# Editing a minibinder against a GyrI-like protein

The site on this GyrI-like domain-containing protein from Morganella morganii poses a mixed chemical problem. Aromatic and aliphatic side chains lie among histidines, arginines, an aspartate and exposed backbone, so a binder must cover nonpolar surface while satisfying the polar groups beside it. All structures and binding changes described here were computed, not measured.

Target: MAFQAELTELPEIQLAGSHHYHRKNLSDWQTENRQFRREFWTLFFKEVDVIPADLYAVHAPYESTADDISYAYTTAVIPSVLSPEGLRRASLTPVTLPGGSYLRITIDPATLKELPGDYHNIIHAAYSGTLAEMNLLRRRGPDIEHYKLLSADRHDDFIANGMQYVEEINYYIPVML

Starting 73-residue binder: GKVEVYAMPNFGDKTPSEQQQVFFMMWALELTPTGPIRDEGDKLVVYARDPDGNRKRVTFDKETRLLEVEELD

In silico complex, binder last:
Amino acid sequence: MAFQAELTELPEIQLAGSHHYHRKNLSDWQTENRQFRREFWTLFFKEVDVIPADLYAVHAPYESTADDISYAYTTAVIPSVLSPEGLRRASLTPVTLPGGSYLRITIDPATLKELPGDYHNIIHAAYSGTLAEMNLLRRRGPDIEHYKLLSADRHDDFIANGMQYVEEINYYIPVML
Amino acid sequence: GKVEVYAMPNFGDKTPSEQQQVFFMMWALELTPTGPIRDEGDKLVVYARDPDGNRKRVTFDKETRLLEVEELD
Repeated sequence: MAFQAELTELPEIQLAGSHHYHRKNLSDWQTENRQFRREFWTLFFKEVDVIPADLYAVHAPYESTADDISYAYTTAVIPSVLSPEGLRRASLTPVTLPGGSYLRITIDPATLKELPGDYHNIIHAAYSGTLAEMNLLRRRGPDIEHYKLLSADRHDDFIANGMQYVEEINYYIPVML
Repeated sequence: GKVEVYAMPNFGDKTPSEQQQVFFMMWALELTPTGPIRDEGDKLVVYARDPDGNRKRVTFDKETRLLEVEELD
């Protein structure tokens, strides 16, 4: 599998988003995230009829214990895509992404359009191999997915076929130098 | 050193491979792999560090589905 990896620095990023928390039995984890994303877009498109240019998905470990592995899943957008009242009606609240050093994994969207399951394999390979090859340790903090989307009027199939709107995919792993 | 034991969660439909499950647990426990995962038959073994630089050995027992994290000297 092919991806590019690069050390980079990000500024602190202010977003607007919503969170879904997973706790304990994770048997429905992926289904819950898909339902959460569908609900997110349902509320978002009530406020504006345009696909946002930037989409963030944020993954944070969250107080796991021996019997209760927990993490937070966040979907977020640039706040200026909606008015302040629109953000409130869409149930979007402030989300701050920490600034600092990240390993950026750039993924070719064409690869994922043909083999969507490969996304997980690419991230696992970067995490399990690339960090070690570069002698990097993951820093405390969230993993950040950033999607550049084709800016266009909302399409009825976006929720089901969103990958067709993706122009650029970057996955950021927080690291120490 | 000190050993902590965790139960591997049930992932339900479309359960990832055992190696992917181990890496998920490491991510959730804020552990960074420092080398490849080794398949020792009944166990998977991988070395890691936490964000403070502490060295760890992670061992997953395929039968019991228990994951052990041992702090190394």

Every edit was to the binder, and each mutant was built on and compared with the running best.

## N10M/W27Y

With N10M/W27Y present, the binder's predicted hold loosened. Loop residue N10 had shared a backbone hydrogen bond with target S27; in a shifted pose, M10 lay against target L55 and Y147. Helix residue W27 had filled a pocket formed by target H59, A60, P61, Y71, Y127, R138 and D143. Tyrosine still hydrogen-bonded to D143 but lost A60, Y127 and R138, suggesting a poorer fit, although either edit could be responsible.

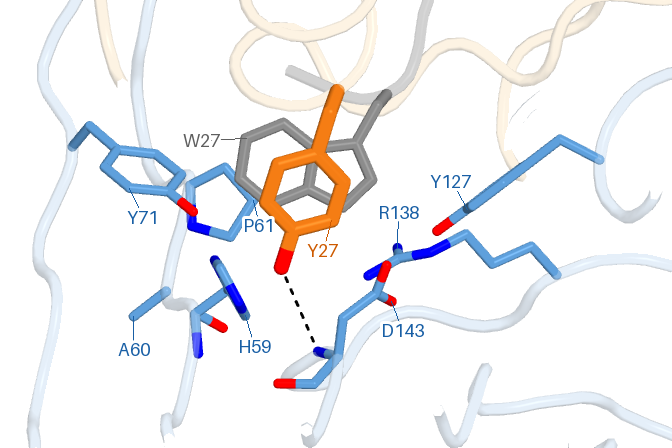
W27Y beside target H59, Y127 and D143, with the old side chain gray, the new one orange and target residues blue. Throughout, dashed lines are the polar contacts of just the one model drawn; the description keeps to bonds found in a majority of the models.

## F11Y/M26H

The modelled effect of F11Y/M26H was a looser hold. Loop residue 11 left target W29 for D28, while helix residue 26 made fuller contact with target Y127. The pose moved, and binder F24 lost target L26. Giving up nonpolar packing may have outweighed the gains.

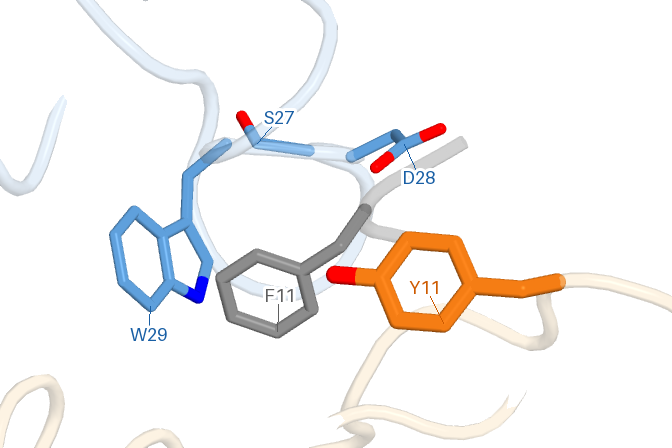
F11Y near target S27, D28 and W29, with the old binder laid onto the new pose.

## P33D

P33D appeared to hurt predicted binding severely. The loop proline had rested on target Y127, and the mutant could not be placed reliably. A carboxylate may be poorly accommodated against this stretch of target helix.

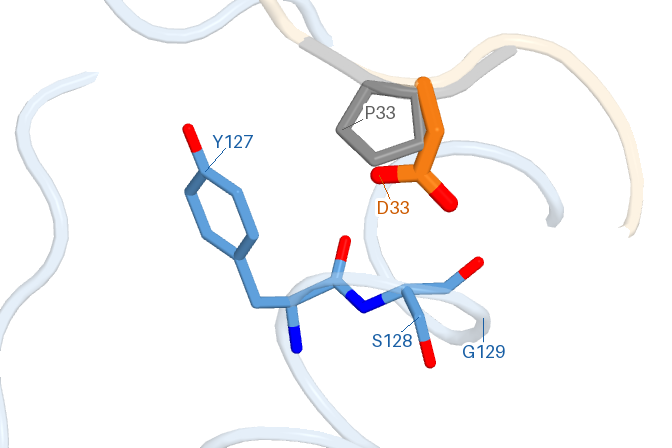
P33D near target Y127, S128 and G129, laid onto the earlier design's pose.

## F23W

For F23W, predicted binding was steady. The helix side chain exchanged contact with target S128 for H124, suggesting room for a larger ring but no benefit from it. The edit was not kept.

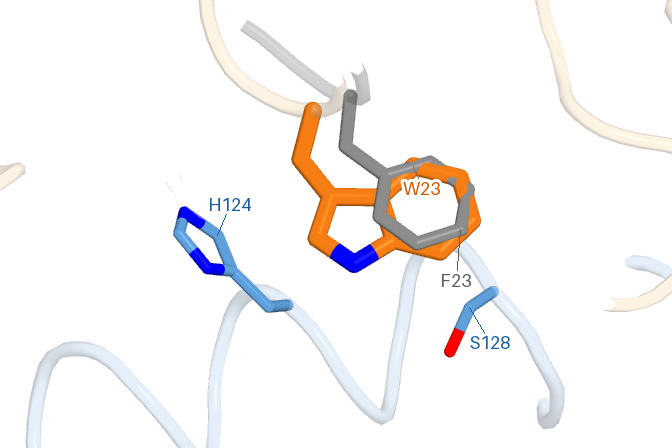
F23W beside target H124 and S128.

## Q19E

Q19E was computed to be favorable and entered the running best. Helix residue Q19 had no consistent target contact, and E19 only grazed target H124. The pose shifted, but the contacts did not explain the gain.

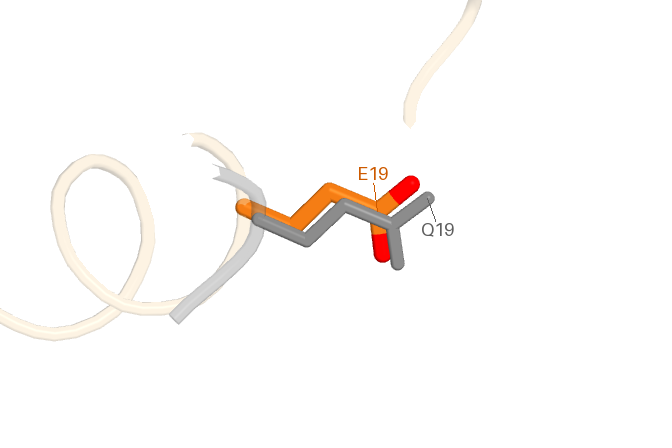
Q19E, with no target residue close enough to be drawn.

## E4K/F23Q/F24R

Swapping in E4K/F23Q/F24R left a much weaker predicted binder, with no reliable placement. Strand residue E4 had made no lasting contact, whereas F23 had covered target H124, Y127 and S128, and F24 had met target L26 and Y71. Replacing both helix rings with polar side chains was the likelier cause.

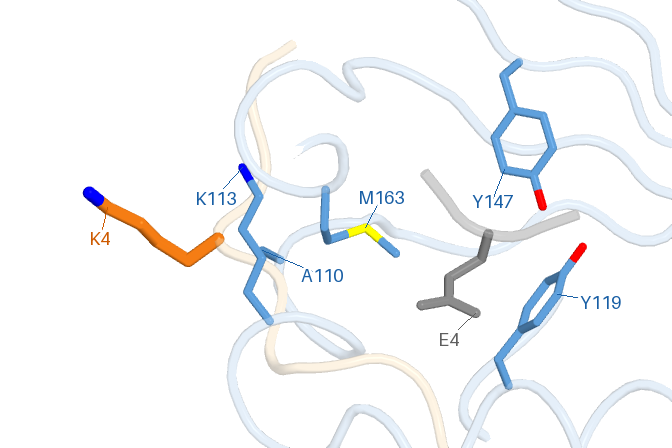
E4K with target K113, Y119 and Y147, laid onto the earlier design's pose.

## D52Y

With D52Y, the predicted hold slackened. Loop residue D52 had formed a salt bridge with target R140, which tyrosine merely brushed in an altered pose. The lost charge pairing probably accounted for the decline.

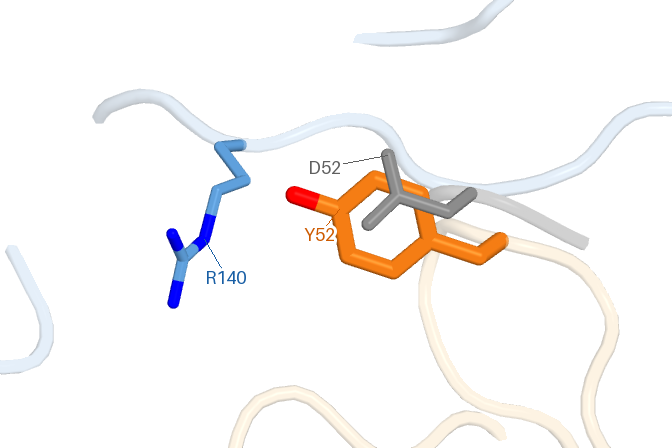
D52Y beside target R140.

## F23Y/L31I

F23Y/L31I produced a tighter modelled hold and became the running best. Y23 still covered target H124, Y127 and S128, and loop residue I31 kept the backbone hydrogen bond to Y127. Binder P51 gained target M176, while binder E30 lost its salt bridge to target R140. These changes did not clearly explain the improvement.

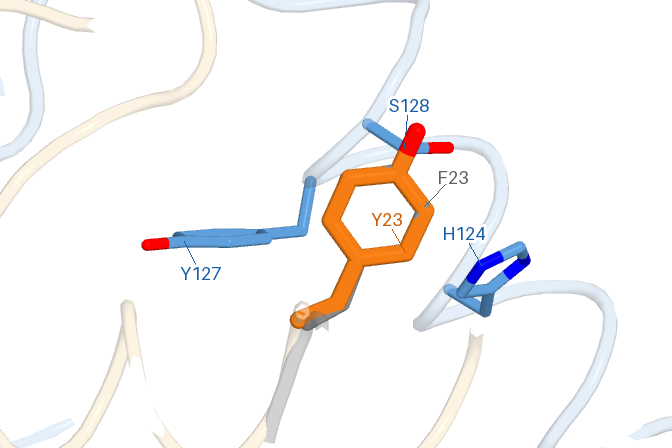
F23Y beside target H124, Y127 and S128.

## N10T

N10T seemed neutral for predicted binding and was not retained. Residue 10 lost its contact with target Q30, while binder D13 gained a salt bridge to target R34, possibly in compensation.

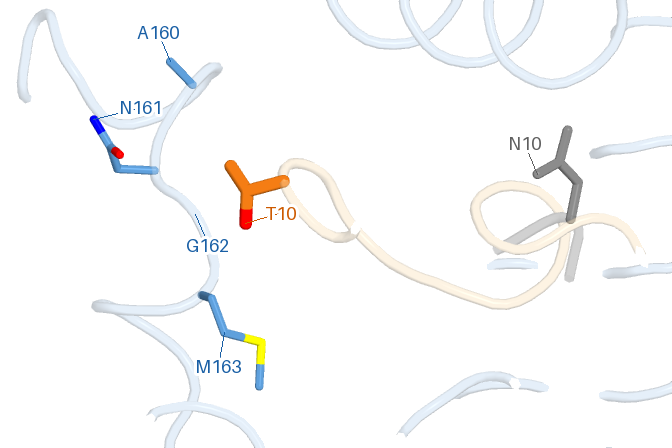
N10T with target A160, N161, G162 and M163, the old binder laid onto the new pose.

## A7P/Q20G

For A7P/Q20G, predicted binding was far lower. Strand residue 7 lost its faint contacts, and helix residue 20 traded light contact with target N121 and H124 for A125. As the pose changed, binder Y23 lost target Y127 and binder F24 lost target I69. Proline in a strand and glycine in a helix can each destabilize a fold, which may have happened here.

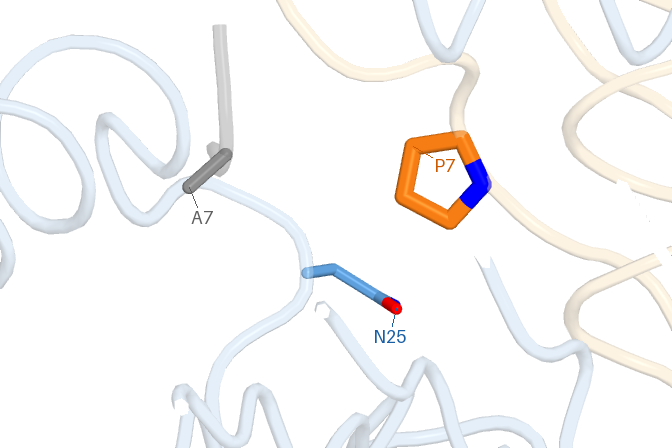
A7P near target N25, with the old binder laid onto the new pose.

## G12K/W27Y

G12K/W27Y was computed to be strongly unfavorable. Loop residue 12 lost its backbone hydrogen bond to target Q30. Y27 kept a hydrogen bond to target D143 but no longer reached A60, Y71 or Y127, and binder Y23 and I31 also lost Y127 as the pose shifted. The smaller ring again seemed to underfill the pocket, although W27Y was never tested alone.

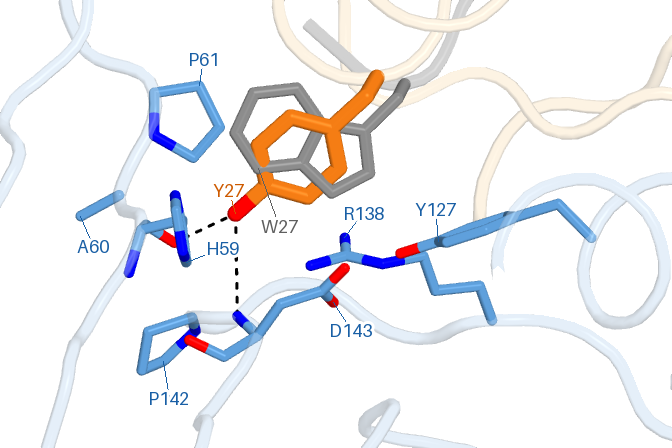
W27Y among target H59, P61, Y127, R138 and D143.

## L29V/P33S/G53R

Introducing L29V/P33S/G53R gave a stronger predicted binder, which became the running best. Helix residue V29 kept target S64 and T65 but lost A66. S33 hydrogen-bonded to the backbone of target Y127, where proline had only packed. G53 had grazed target L137, whereas R53 extended from its strand to target M176 and hydrogen-bonded to the L177 backbone. Either new hydrogen bond may have helped.

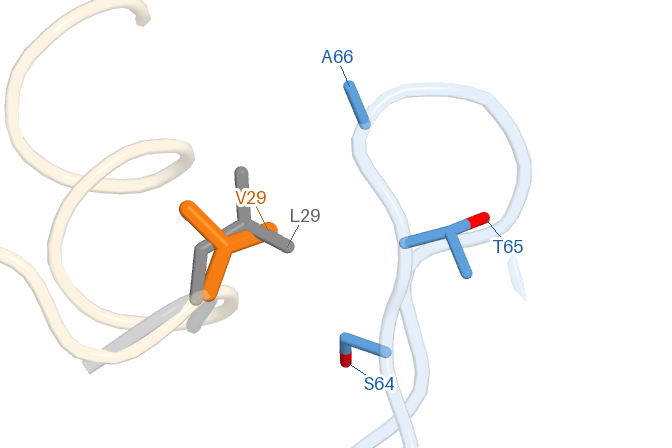
L29V beside target S64, T65 and A66.

## K2R/N10G/R53G

With K2R/N10G/R53G present, the predicted hold loosened sharply. Positions 2 and 10 had no persistent target contact before or after, while restoring G53 removed the interactions with target M176 and L177. That loss suggested a role for R53, though added loop flexibility from G10 could also have contributed.

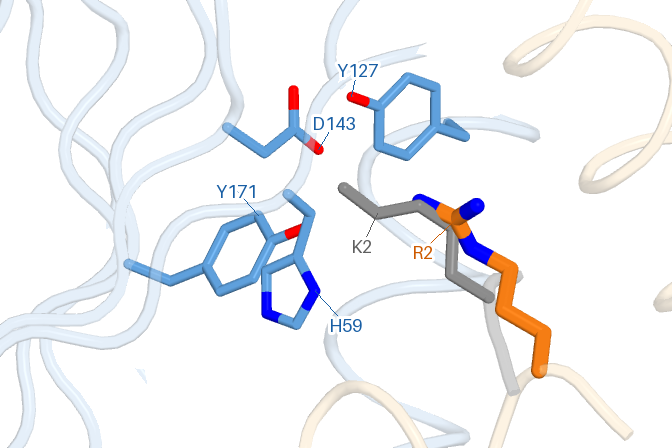
K2R with target H59, Y127, D143 and Y171.

## G12K/A28L

G12K/A28L tightened the modelled hold and was carried forward. G12 had lacked a stable contact; in a shifted pose, K12 lay along target S27 and D28 and shared a backbone hydrogen bond with S27. Helix residue A28 had packed against target I69, and leucine also reached L26 and Y71, adding a backbone hydrogen bond to S64. Fuller nonpolar packing plausibly helped, but neither edit was isolated. The result also made G12K a less likely culprit in G12K/W27Y.

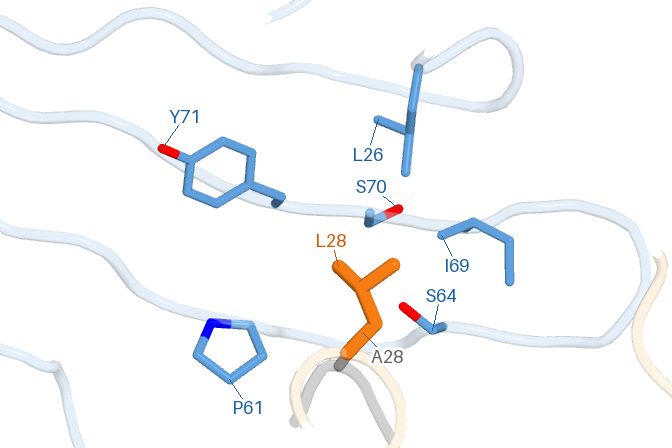
A28L among target L26, S64, I69 and Y71.

## Q20M

Q20M appeared to leave predicted binding about unchanged and was not kept. Methionine gave up the hydrogen bond to target N121 but packed on H120 as well as H124, apparently an even trade.

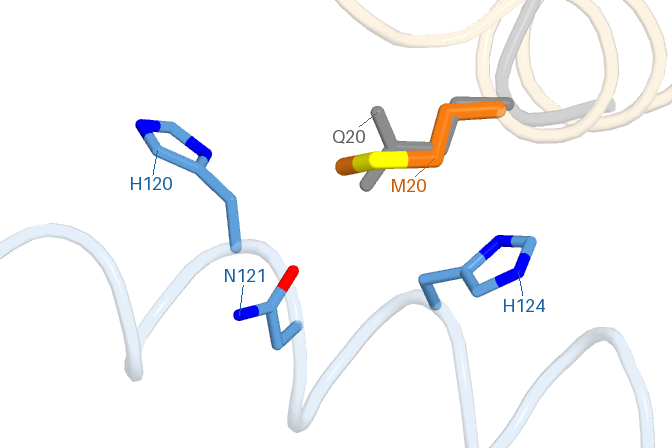
Q20M beside target H120, N121 and H124.

## S33L

For S33L, predicted binding fell steeply. Leucine lost the hydrogen bond to the target Y127 backbone and lay against S128, while binder K12 lost target S27. Since proline and serine were accommodated and aspartate was not, this position seemed to need a compact, uncharged residue.

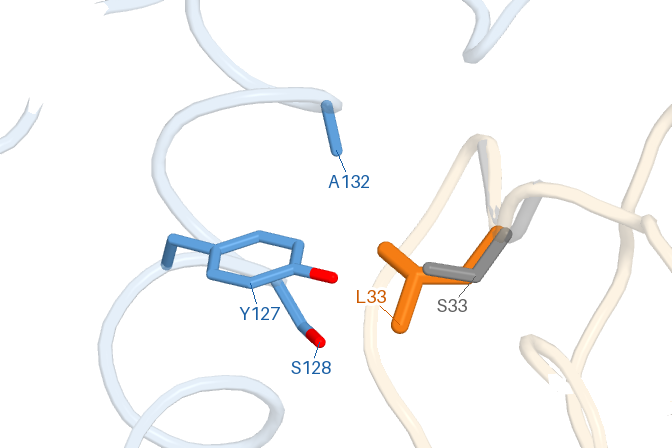
S33L beside target Y127, S128 and A132.

## The final design

The best design overall was the G12K/A28L mutant, carrying G12K/Q19E/F23Y/A28L/L29V/L31I/P33S/G53R relative to the start. Its predicted binding was far better than the starting design's, and its interface was modelled with confidence.

Final binder: GKVEVYAMPNFKDKTPSEEQQVYFMMWLVEITSTGPIRDEGDKLVVYARDPDRNRKRVTFDKETRLLEVEELD

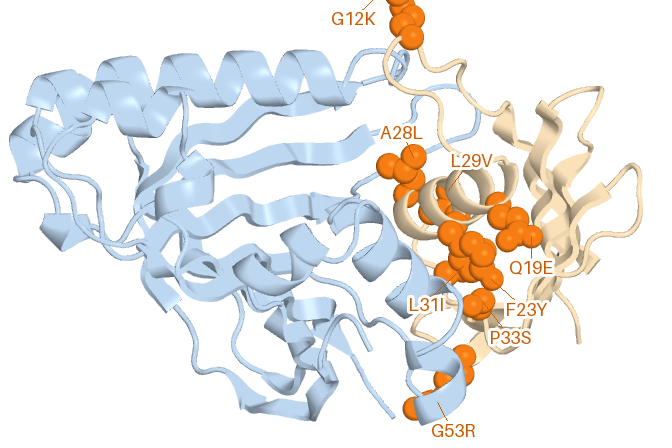
The final complex, with the target pale blue, the binder pale orange and side chains that differ from the start as orange spheres.

## What the predictions favored

The predictions favored an interface centered on binder W27, filling the pocket around target H59, Y71 and Y127 and hydrogen-bonding to D143. They favored an aromatic ring at binder position 23 against target H124 and Y127, and nonpolar side chains at 11, 24 and 28 against the patch of target L26, W29, I69 and Y71.

Around this core, the preferred binder had K12 along target S27 and D28, serine at 33 bonded to the target Y127 backbone, an acid at 52 paired with target R140, and arginine at 53 reaching target L177. Position 20 accepted glutamine or methionine, and position 19 favored glutamate for unclear reasons. Many of these preferences came from combined edits and remained inferences.

The clearest changes to avoid were aspartate or leucine at binder position 33 and removal of the charge at 52. Less directly, the predictions argued against shrinking W27, replacing both rings at 23 and 24 with polar side chains, and pairing proline in the first strand with glycine in the helix.